# Fitting a nanobody to a STAG domain protein

How can a small antibody domain grip a surface that combines polar loops with helices bearing both charged and oily side chains? Polar groups need partners to replace the water they lose, while nonpolar groups need a close fit. The target here is a tetrapod STAG domain-containing protein, possibly just one domain of it.

Target sequence: KPAGPNRMNGHHQQNGVENMMLFEVVKMGKSAMQSVVDDWIESYKHDRDIALLDLINFFIQCSGCKGVVTAEMFRHMQNSEIIRKMTEEFDEDSGDYPLTMAGPQWKKFKSSFCEFIGVLVRQCQYSIIYDEYMMDTVISLLTGLSDSQVRAFRHTSTLAGQHFFIYSASI

Starting nanobody: QVQLVESGGGLVQAGGSLRLSCAASGSISNFLFLGWYRQAPGKQRELVAAILRGGTILYADSVKGRFTLSRDNAKNTVYLQMNSLKPEDTAVYYCNVAQTRSYWGQGTQVTVSS

Computed backbone of the complex, before any changes:
């Protein structure tokens, strides 16, 4: 049987959702943000590329994109090509995305998103891992997303970027 | 490439305990996320408890203090100890392991009678 976009093998899991950690934790709310950020920093100390990939996919997922940036894409592609591929994975009918969706859980999500980014930037300022590699990687991606034809990418990256660009200007 | 099998669900009186197990067919040592979700009829699936890659364990507020998440790397198994169960804990519980992609179990039913 061929698998179509609207056909399922009986039930279950959404296909195409790969990295759920940061998205699901932020969706839980603000109560654990300091612990979540500390955990991410420890992950970054252990393997920078894997941690950055988690953060990149968090931004992609927050924009409502169903695509996933793979480790191979991260290592071998320019940001413009990555963004183009993620744009191809965008659902044409997804006018709503987590930052704009209606309902109490999604209003809470925007607040938690901002809290997560704020805590992340603040903790990285006080940590020895806040270096040129992290800043170059994150700022390059956020800048590329802010130029996207997709409003969700522009909105999500602009909101996140406010915290990163303020820090970058103060160096 | 990882298959997950949940067990330990069942029917229990309010105030009782259950221990859920999630056995993985492959190594779970290189995970980004290990956790349990639950879904009650007519409700959205919600995260219950998780072990993050950095070692932090998080719990939903509704289960904090009653549920304990643990794992046994030698057995490739994740556990959820559920104490002081309430009727509102009734749901299908799903194990989730996220690496480069998400792996999900089939789910195990937990029913808490009043």
């Amino acid at each position: 049987k061929p698998a179509g976009p609207n056909r399922m093998n009986g039930h279950h899991q959404q296909n195409g959702v790969e990295n759920m950690m940061l998205f699901e934790v932020v969706k839980m709310g603000k109560s654990a943000m300091q612990s979540v950020v500390d955990d991410w920093i420890e992950s970054y100390k252990h393997d920078r590329d894997i941690a950055l990939l988690d953060l990149i996919n968090f931004f992609i997922q927050c924009s409502g994109c169903k695509g996933v940036v793979t480790a191979e894409m991260f290592r071998h592609m320019q940001n413009s090509e990555i963004i183009r591929k993620m744009t191809e994975e965008f659902d044409e009918d997804s006018g709503d995305y987590p930052l704009t969706m209606a309902g109490p859980q999604w209003k809470k999500f925007k607040s938690s998103f901002c809290e997560f980014i704020g805590v992340l930037v603040r903790q990285c300022q006080y940590s020895i891992i806040y270096d040129e590699y992290m800043m170059d990687t994150v700022i390059s991606l956020l800048t590329g997303l802010s130029d996207s034809q997709v409003r969700a990418f522009r909105h999500t990256s602009t909101l996140a970027g406010q915290h990163f660009f303020i820090y970058s200007a103060s160096i | 490439q990882v298959q997950l099998v949940e067990s330990g669900g069942g029917l229990v009186q309010a105030g009782g305990s259950l221990r859920l197990s999630c056995a993985a067919s492959g190594s779970i040592s290189n995970f980004l996320f290990l956790g349990w979700y639950r879904q009650a009829p007519g409700k959205q699936r919600e995260l219950v408890a998780a072990i993050l890659r950095g070692g932090t364990i998080l719990y939903a507020d509704s289960v904090k203090g009653r549920f304990t998440l643990s794992r046994d790397n030698a057995k490739n198994t994740v556990y959820l100890q559920m104490n002081s169960l309430k009727p509102e804990d009734t749901a299908v519980y799903y194990c989730n392991v996220a690496q480069t992609r998400s792996y999900w179990g089939q789910g195990t039913q937990v029913t808490v009678s009043s």

All structures and binding effects come from computation, with nothing measured in the laboratory. Numbering runs sequentially along each chain, without an antibody numbering scheme. Each round tests a mutation in the parent sequence, the best design up to that point. Residues belong to the binder unless marked as the target's.

## Round 1: L32S

Should I expect L32S in CDR1 to boost binding?

Result: Yes, a boost is predicted, and S32 is kept.

The starting nanobody has no reliable placement on the target. The mutant settles into a pose in which S32 hydrogen-bonds to target N19. A small hydroxyl group plausibly suits this polar loop residue better than leucine does.

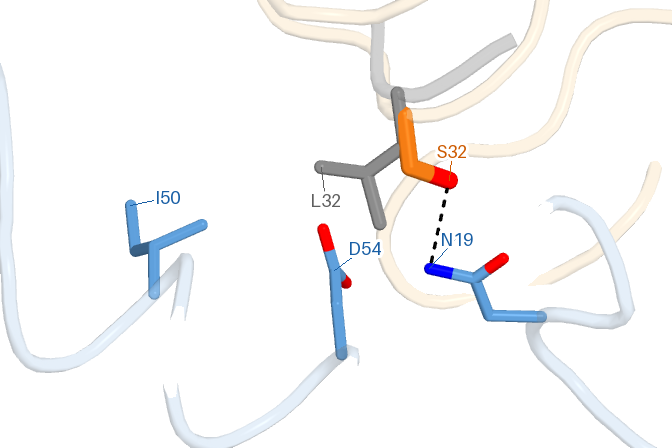
L32S near target N19, I50 and D54, with the old side chain gray, the new one orange and target residues blue. Throughout, dashed lines are the polar contacts of just the one model drawn; some don't hold up in repeat predictions, and the text doesn't count them.

## Round 2: T56Y

Should I expect T56Y in CDR2 to leave binding intact, or change it?

Result: Predicted binding stays about the same, so T56 remains.

T56 hydrogen-bonds to target D39 through both backbone and side chain. In a shifted pose, tyrosine keeps only the backbone bond but also rests against target S35. The added contact may offset the lost bond.

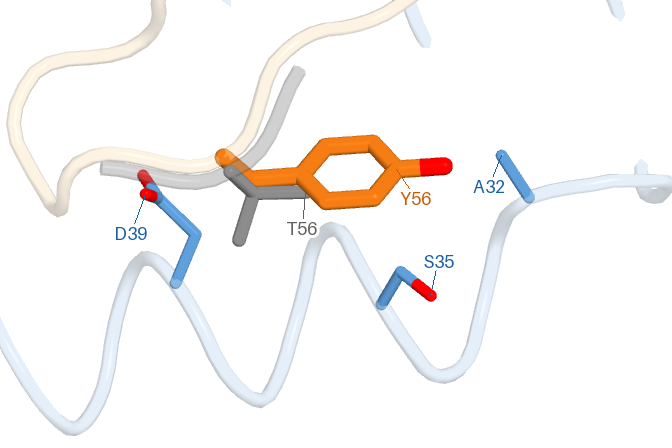
T56Y with target A32, S35 and D39.

## Round 3: R53H

Is R53H in CDR2 bad news for binding?

Result: Yes, predicted binding falls, and the mutation is dropped.

R53 lies against target S43 and I50 and forms a salt bridge with target D54. Histidine keeps both neighbors and hydrogen-bonds to that serine, but the bridge disappears and the pose moves. Shorter and mostly neutral, it seems a poor substitute, even though S32 gains a hydrogen bond to target D54.

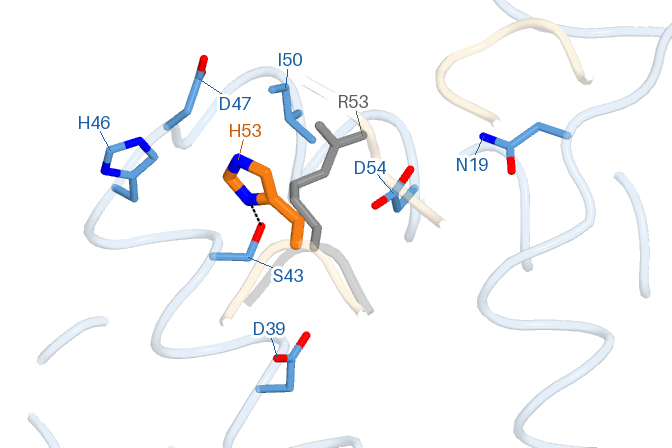
R53H with target residues including S43, I50 and D54.

## Round 4: R53S

Is R53S positive, negative or null for affinity?

Result: Negative, most likely, so R53 stays.

The mutant has no dependable pose to inspect. Serine offers neither the charge that pairs with target D54 nor the long chain that reaches target I50, which may account for the decline.

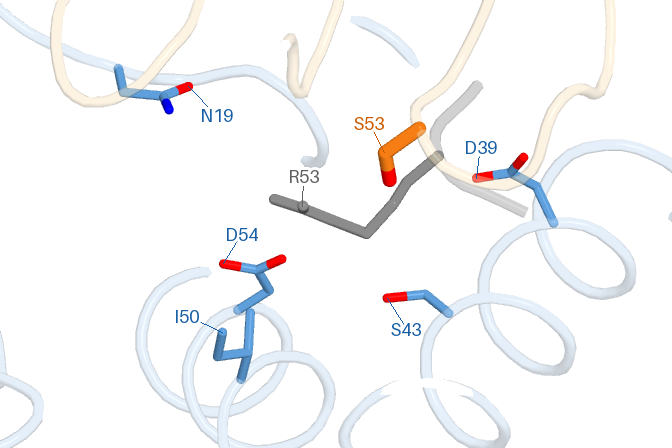
R53S with target residues including D39, I50 and D54.

## Round 5: G54K

Should I expect G54K in CDR2 to boost binding?

Result: Yes, a boost is likely, and K54 joins the parent sequence.

Glycine offers just a backbone hydrogen bond to target D39. Lysine preserves it and lays its side chain along target D39 and E42. Positive charge should suit this acidic helix face, although no salt bridge appears.

The pose also adjusts. L47, L52 and R101 gain contact with target E24, V36 and V17, respectively, while R53 leaves target S43 and I50.

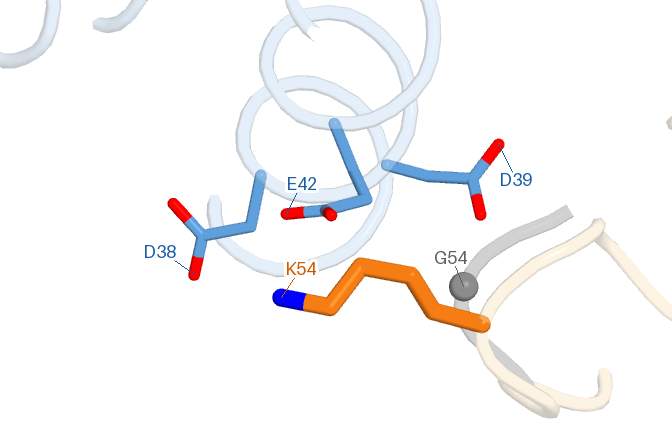
G54K with target D38, D39 and E42, the old binder laid onto the new pose.

## Round 6: S102L

Does S102L in CDR3 leave binding intact, or change it?

Result: Predicted binding changes greatly for the worse, and S102 is retained.

The backbone of S102 hydrogen-bonds to the backbone of target G16 and V17. With leucine, the binder cannot be placed with any certainty. Such close pairing of main chains may leave little room for a larger side chain.

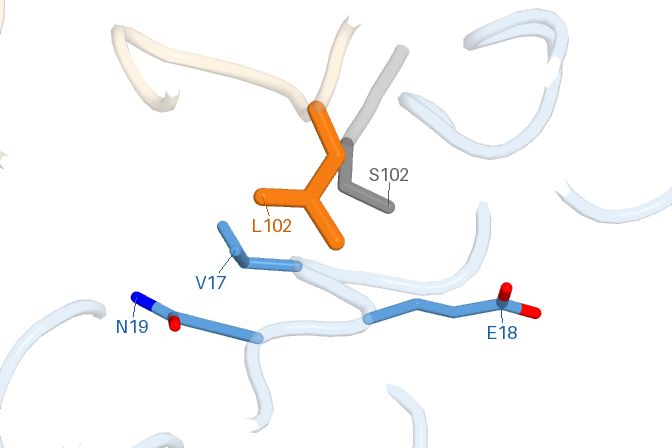
S102L with target V17, E18 and N19.

## Round 7: S102H

Would S102H be bad news for binding?

Result: Yes, a large decline is predicted, and the parent sequence stands.

Histidine touches target E18 and N19 and hydrogen-bonds to the latter, but the backbone pairing is gone and the binder shifts. A new salt bridge from K54 to target D38 does not rescue it. Both polar and nonpolar replacements fare badly here, suggesting that size is the problem.

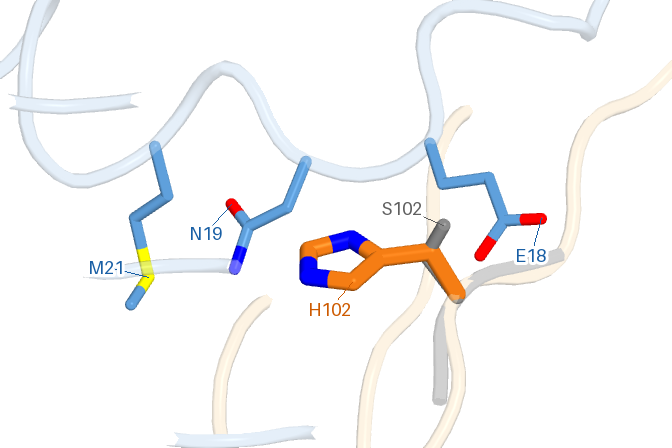
S102H with target E18, N19 and M21, the old binder laid onto the new pose.

## Round 8: Y59W

How does Y59W in CDR2 rate for affinity: positive, negative or null?

Result: Strongly negative in the prediction, so Y59 stays.

Either ring only grazes target M28, so local contacts do not explain the drop. The larger ring may act indirectly: the pose moves, separating L47 from target V25, A98 from target N19 and R101 from target V17.

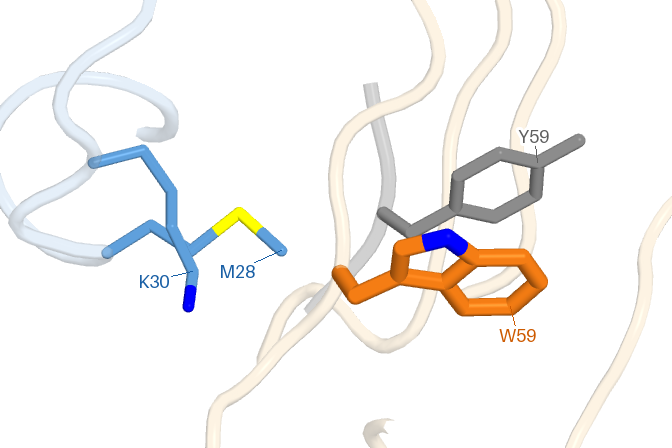
Y59W with target M28 and K30.

## Round 9: Y103L

Should I expect Y103L in CDR3 to strengthen binding?

Result: No, expect a decline, and the mutation is set aside.

Tyrosine lies against target N15 and G16, whereas leucine finds no lasting contact. As the pose shifts, Q99 and T100 also lose their backbone hydrogen bonds to target N19. The flat ring probably helps hold the target's loop alongside CDR3.

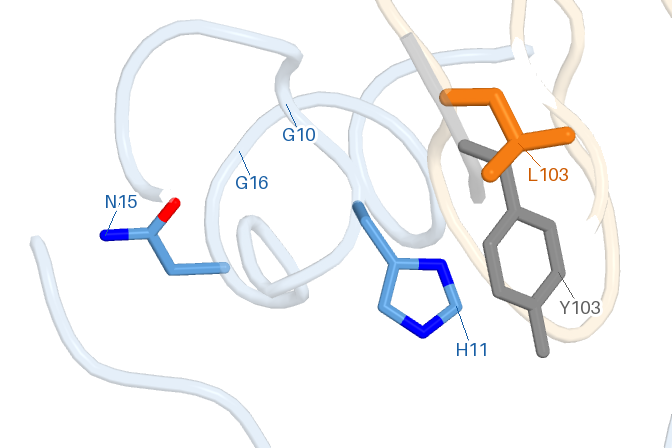
Y103L with target G10, H11, N15 and G16.

## Round 10: A98P

Will A98P in CDR3 preserve binding, or change it?

Result: It is predicted to change it for the worse, so A98 remains.

Alanine touches target N19, while proline meets target M21 in an altered pose. R101 gains a salt bridge to target D54, but Q99 loses its backbone bond to target N19. Proline's rigid ring may bend CDR3 away from its preferred shape.

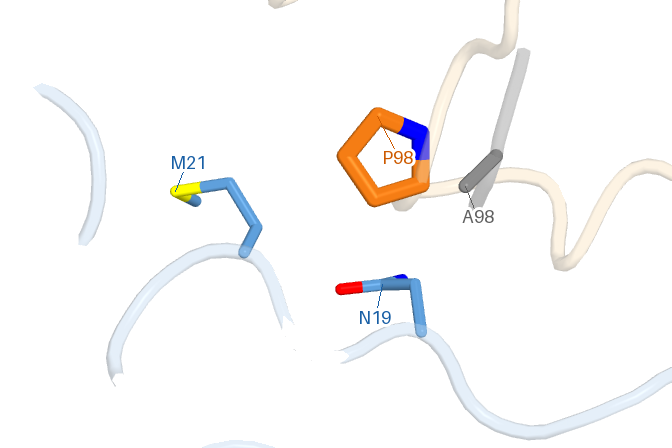
A98P with target N19 and M21.

## Round 11: R53S

With K54 now present, is R53S bad news for binding?

Result: Yes, predicted binding falls sharply, and R53 is kept.

In this parent sequence, R53 contributes only a backbone hydrogen bond to target D39. Serine retains it and adds a side-chain bond, so these contacts do not explain the penalty. Losing positive charge near an acidic surface may matter, as may the loss of backbone pairing between T100 and target N19.

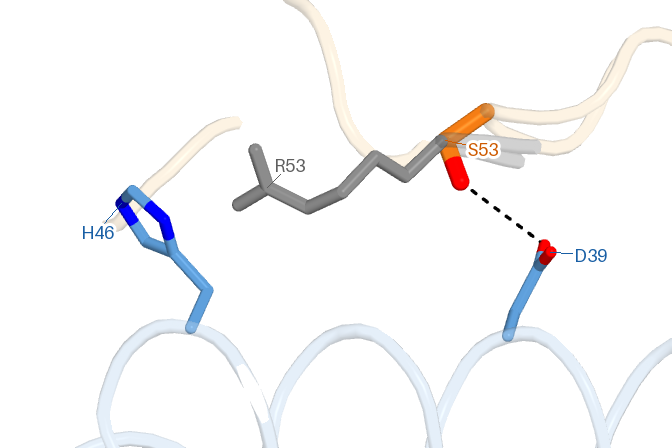
R53S with target D39 and H46.

## Round 12: T100M

Is T100M in CDR3 positive, negative or null for affinity?

Result: Null, most likely, and T100 stays.

Both residues pair with target N19 backbone to backbone. Methionine also reaches target A71, without evident benefit. This position seems to work chiefly through its main chain.

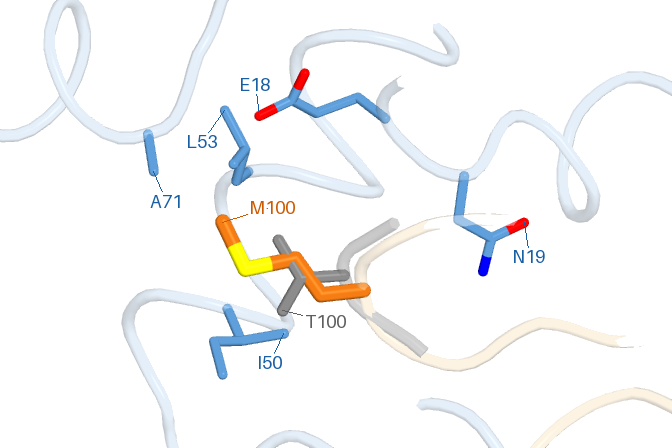
T100M with target residues including N19 and A71.

## Round 13: L52H

Should I expect L52H in CDR2 to boost binding?

Result: No, expect a steep decline, so L52 is retained.

Leucine nestles against target V36 and D39 on the helix. With histidine, no trustworthy pose emerges. A rigid, polar ring probably fits poorly where an aliphatic side chain meets valine.

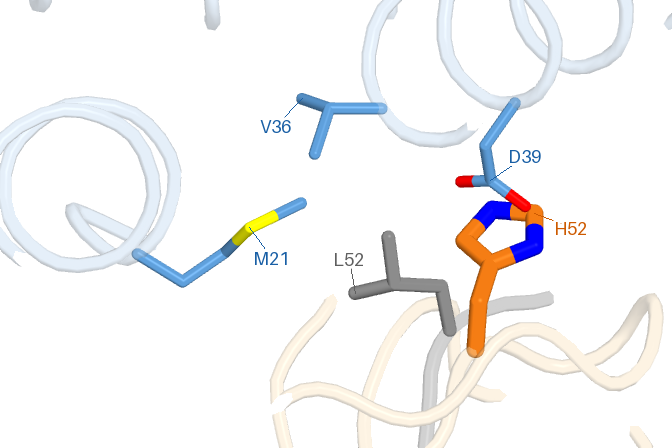
L52H with target M21, V36 and D39, the variant laid onto the earlier design's pose.

## Round 14: L58V

Does L58V in CDR2 leave binding as it is, or change it?

Result: Predicted binding changes for the better, and V58 is carried forward.

Leucine touches target V25, while the shorter valine meets target M28 and A32, perhaps letting CDR2 seat more comfortably. In the new pose, R53 regains target I50 and its salt bridge to target D54, and K54 reaches target S43. The improvement comes despite Q99, T100 and R101 losing hydrogen bonds to the target's loop.

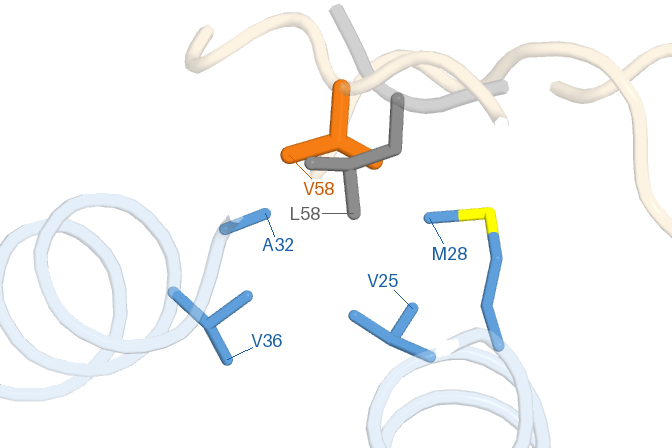
L58V with target V25, M28, A32 and V36.

## Round 15: F33V

Is F33V in CDR1 bad news for binding?

Result: No, the prediction is good news, and V33 enters the parent sequence.

Both side chains touch target M21. With valine, framework residues Y37 and L47 reach that methionine too, and R45 meets target Q13. Removing the bulky ring apparently lets several side chains share one hydrophobic partner.

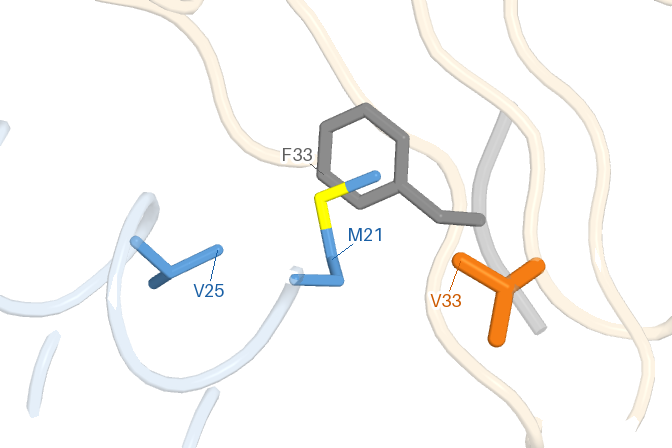
F33V with target M21 and V25.

## Round 16: R101L

How does R101L in CDR3 rate for affinity: positive, negative or null?

Result: Most likely null, so R101 remains.

Arginine lies along target G16 and V17 and forms a salt bridge with target E18. Leucine touches all three without a charge, while T100 and S102 lose some contact with the same loop. The bridge appears dispensable, perhaps because water competes for it.

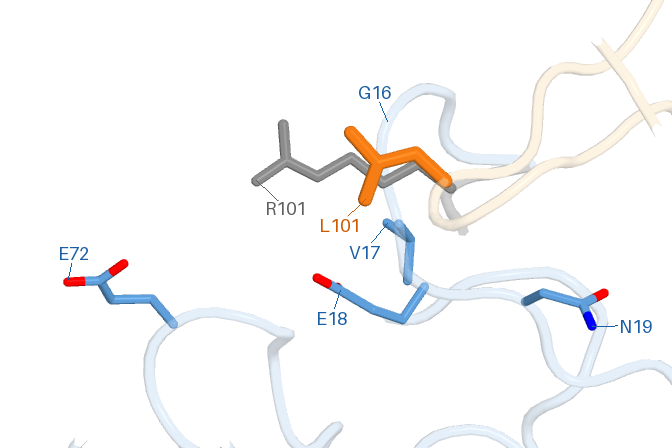
R101L with target residues including G16, V17 and E18.

## Round 17: L52F

Should I expect L52F to boost binding?

Result: No, a large decline is predicted, and L52 stays.

Phenylalanine touches target M21, A32, S35 and V36 but gives up leucine's contact with target D39. The pose shifts, breaking the backbone bond from R53 to that aspartate, though K54 gains a salt bridge to target D38. Alongside L52H, this suggests that a ring has the wrong shape here, whatever its polarity.

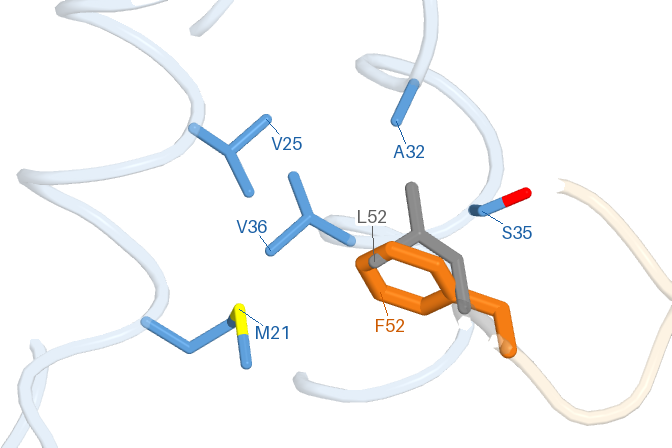
L52F with target M21, V25, A32, S35 and V36, the old binder laid onto the new pose.

## What this target wants

The best design carries L32S+F33V+G54K+L58V. It has a confidently modelled interface and far better predicted binding than the start.

Final nanobody: QVQLVESGGGLVQAGGSLRLSCAASGSISNFSVLGWYRQAPGKQRELVAAILRKGTIVYADSVKGRFTLSRDNAKNTVYLQMNSLKPEDTAVYYCNVAQTRSYWGQGTQVTVSS

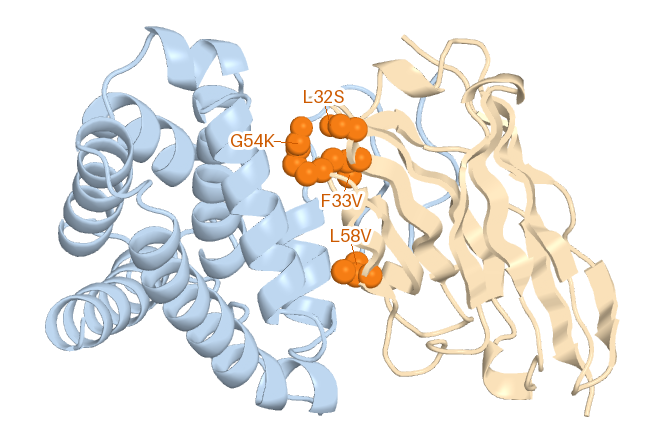
The final complex, with the target pale blue, the binder pale orange and side chains that differ from the start as orange spheres.

Along the target's acidic helix, the predictions favor aliphatic L52 beside target V36, followed by positively charged R53 and K54. Residues 53 to 56 all offer backbone hydrogen bonds to target D39, and R53 also reaches target D54.

At the hydrophobic patch, they favor compact valines: V33 shares target M21 with Y37, L47 and A50, while V58 meets target M28. Serine is preferred to leucine at position 32, although its early hydrogen bond is absent from the final model.

Against the target's loop from N15 to N19, the predictions favor CDR3 backbone pairing, with a small S102 and an aromatic Y103. Positions 100 and 101, like 56, tolerate the replacements tried. The changes to avoid are rings at 52, histidine or serine at 53, tryptophan at 59, proline at 98, bulk at 102 and leucine at 103, even when they bring new contacts.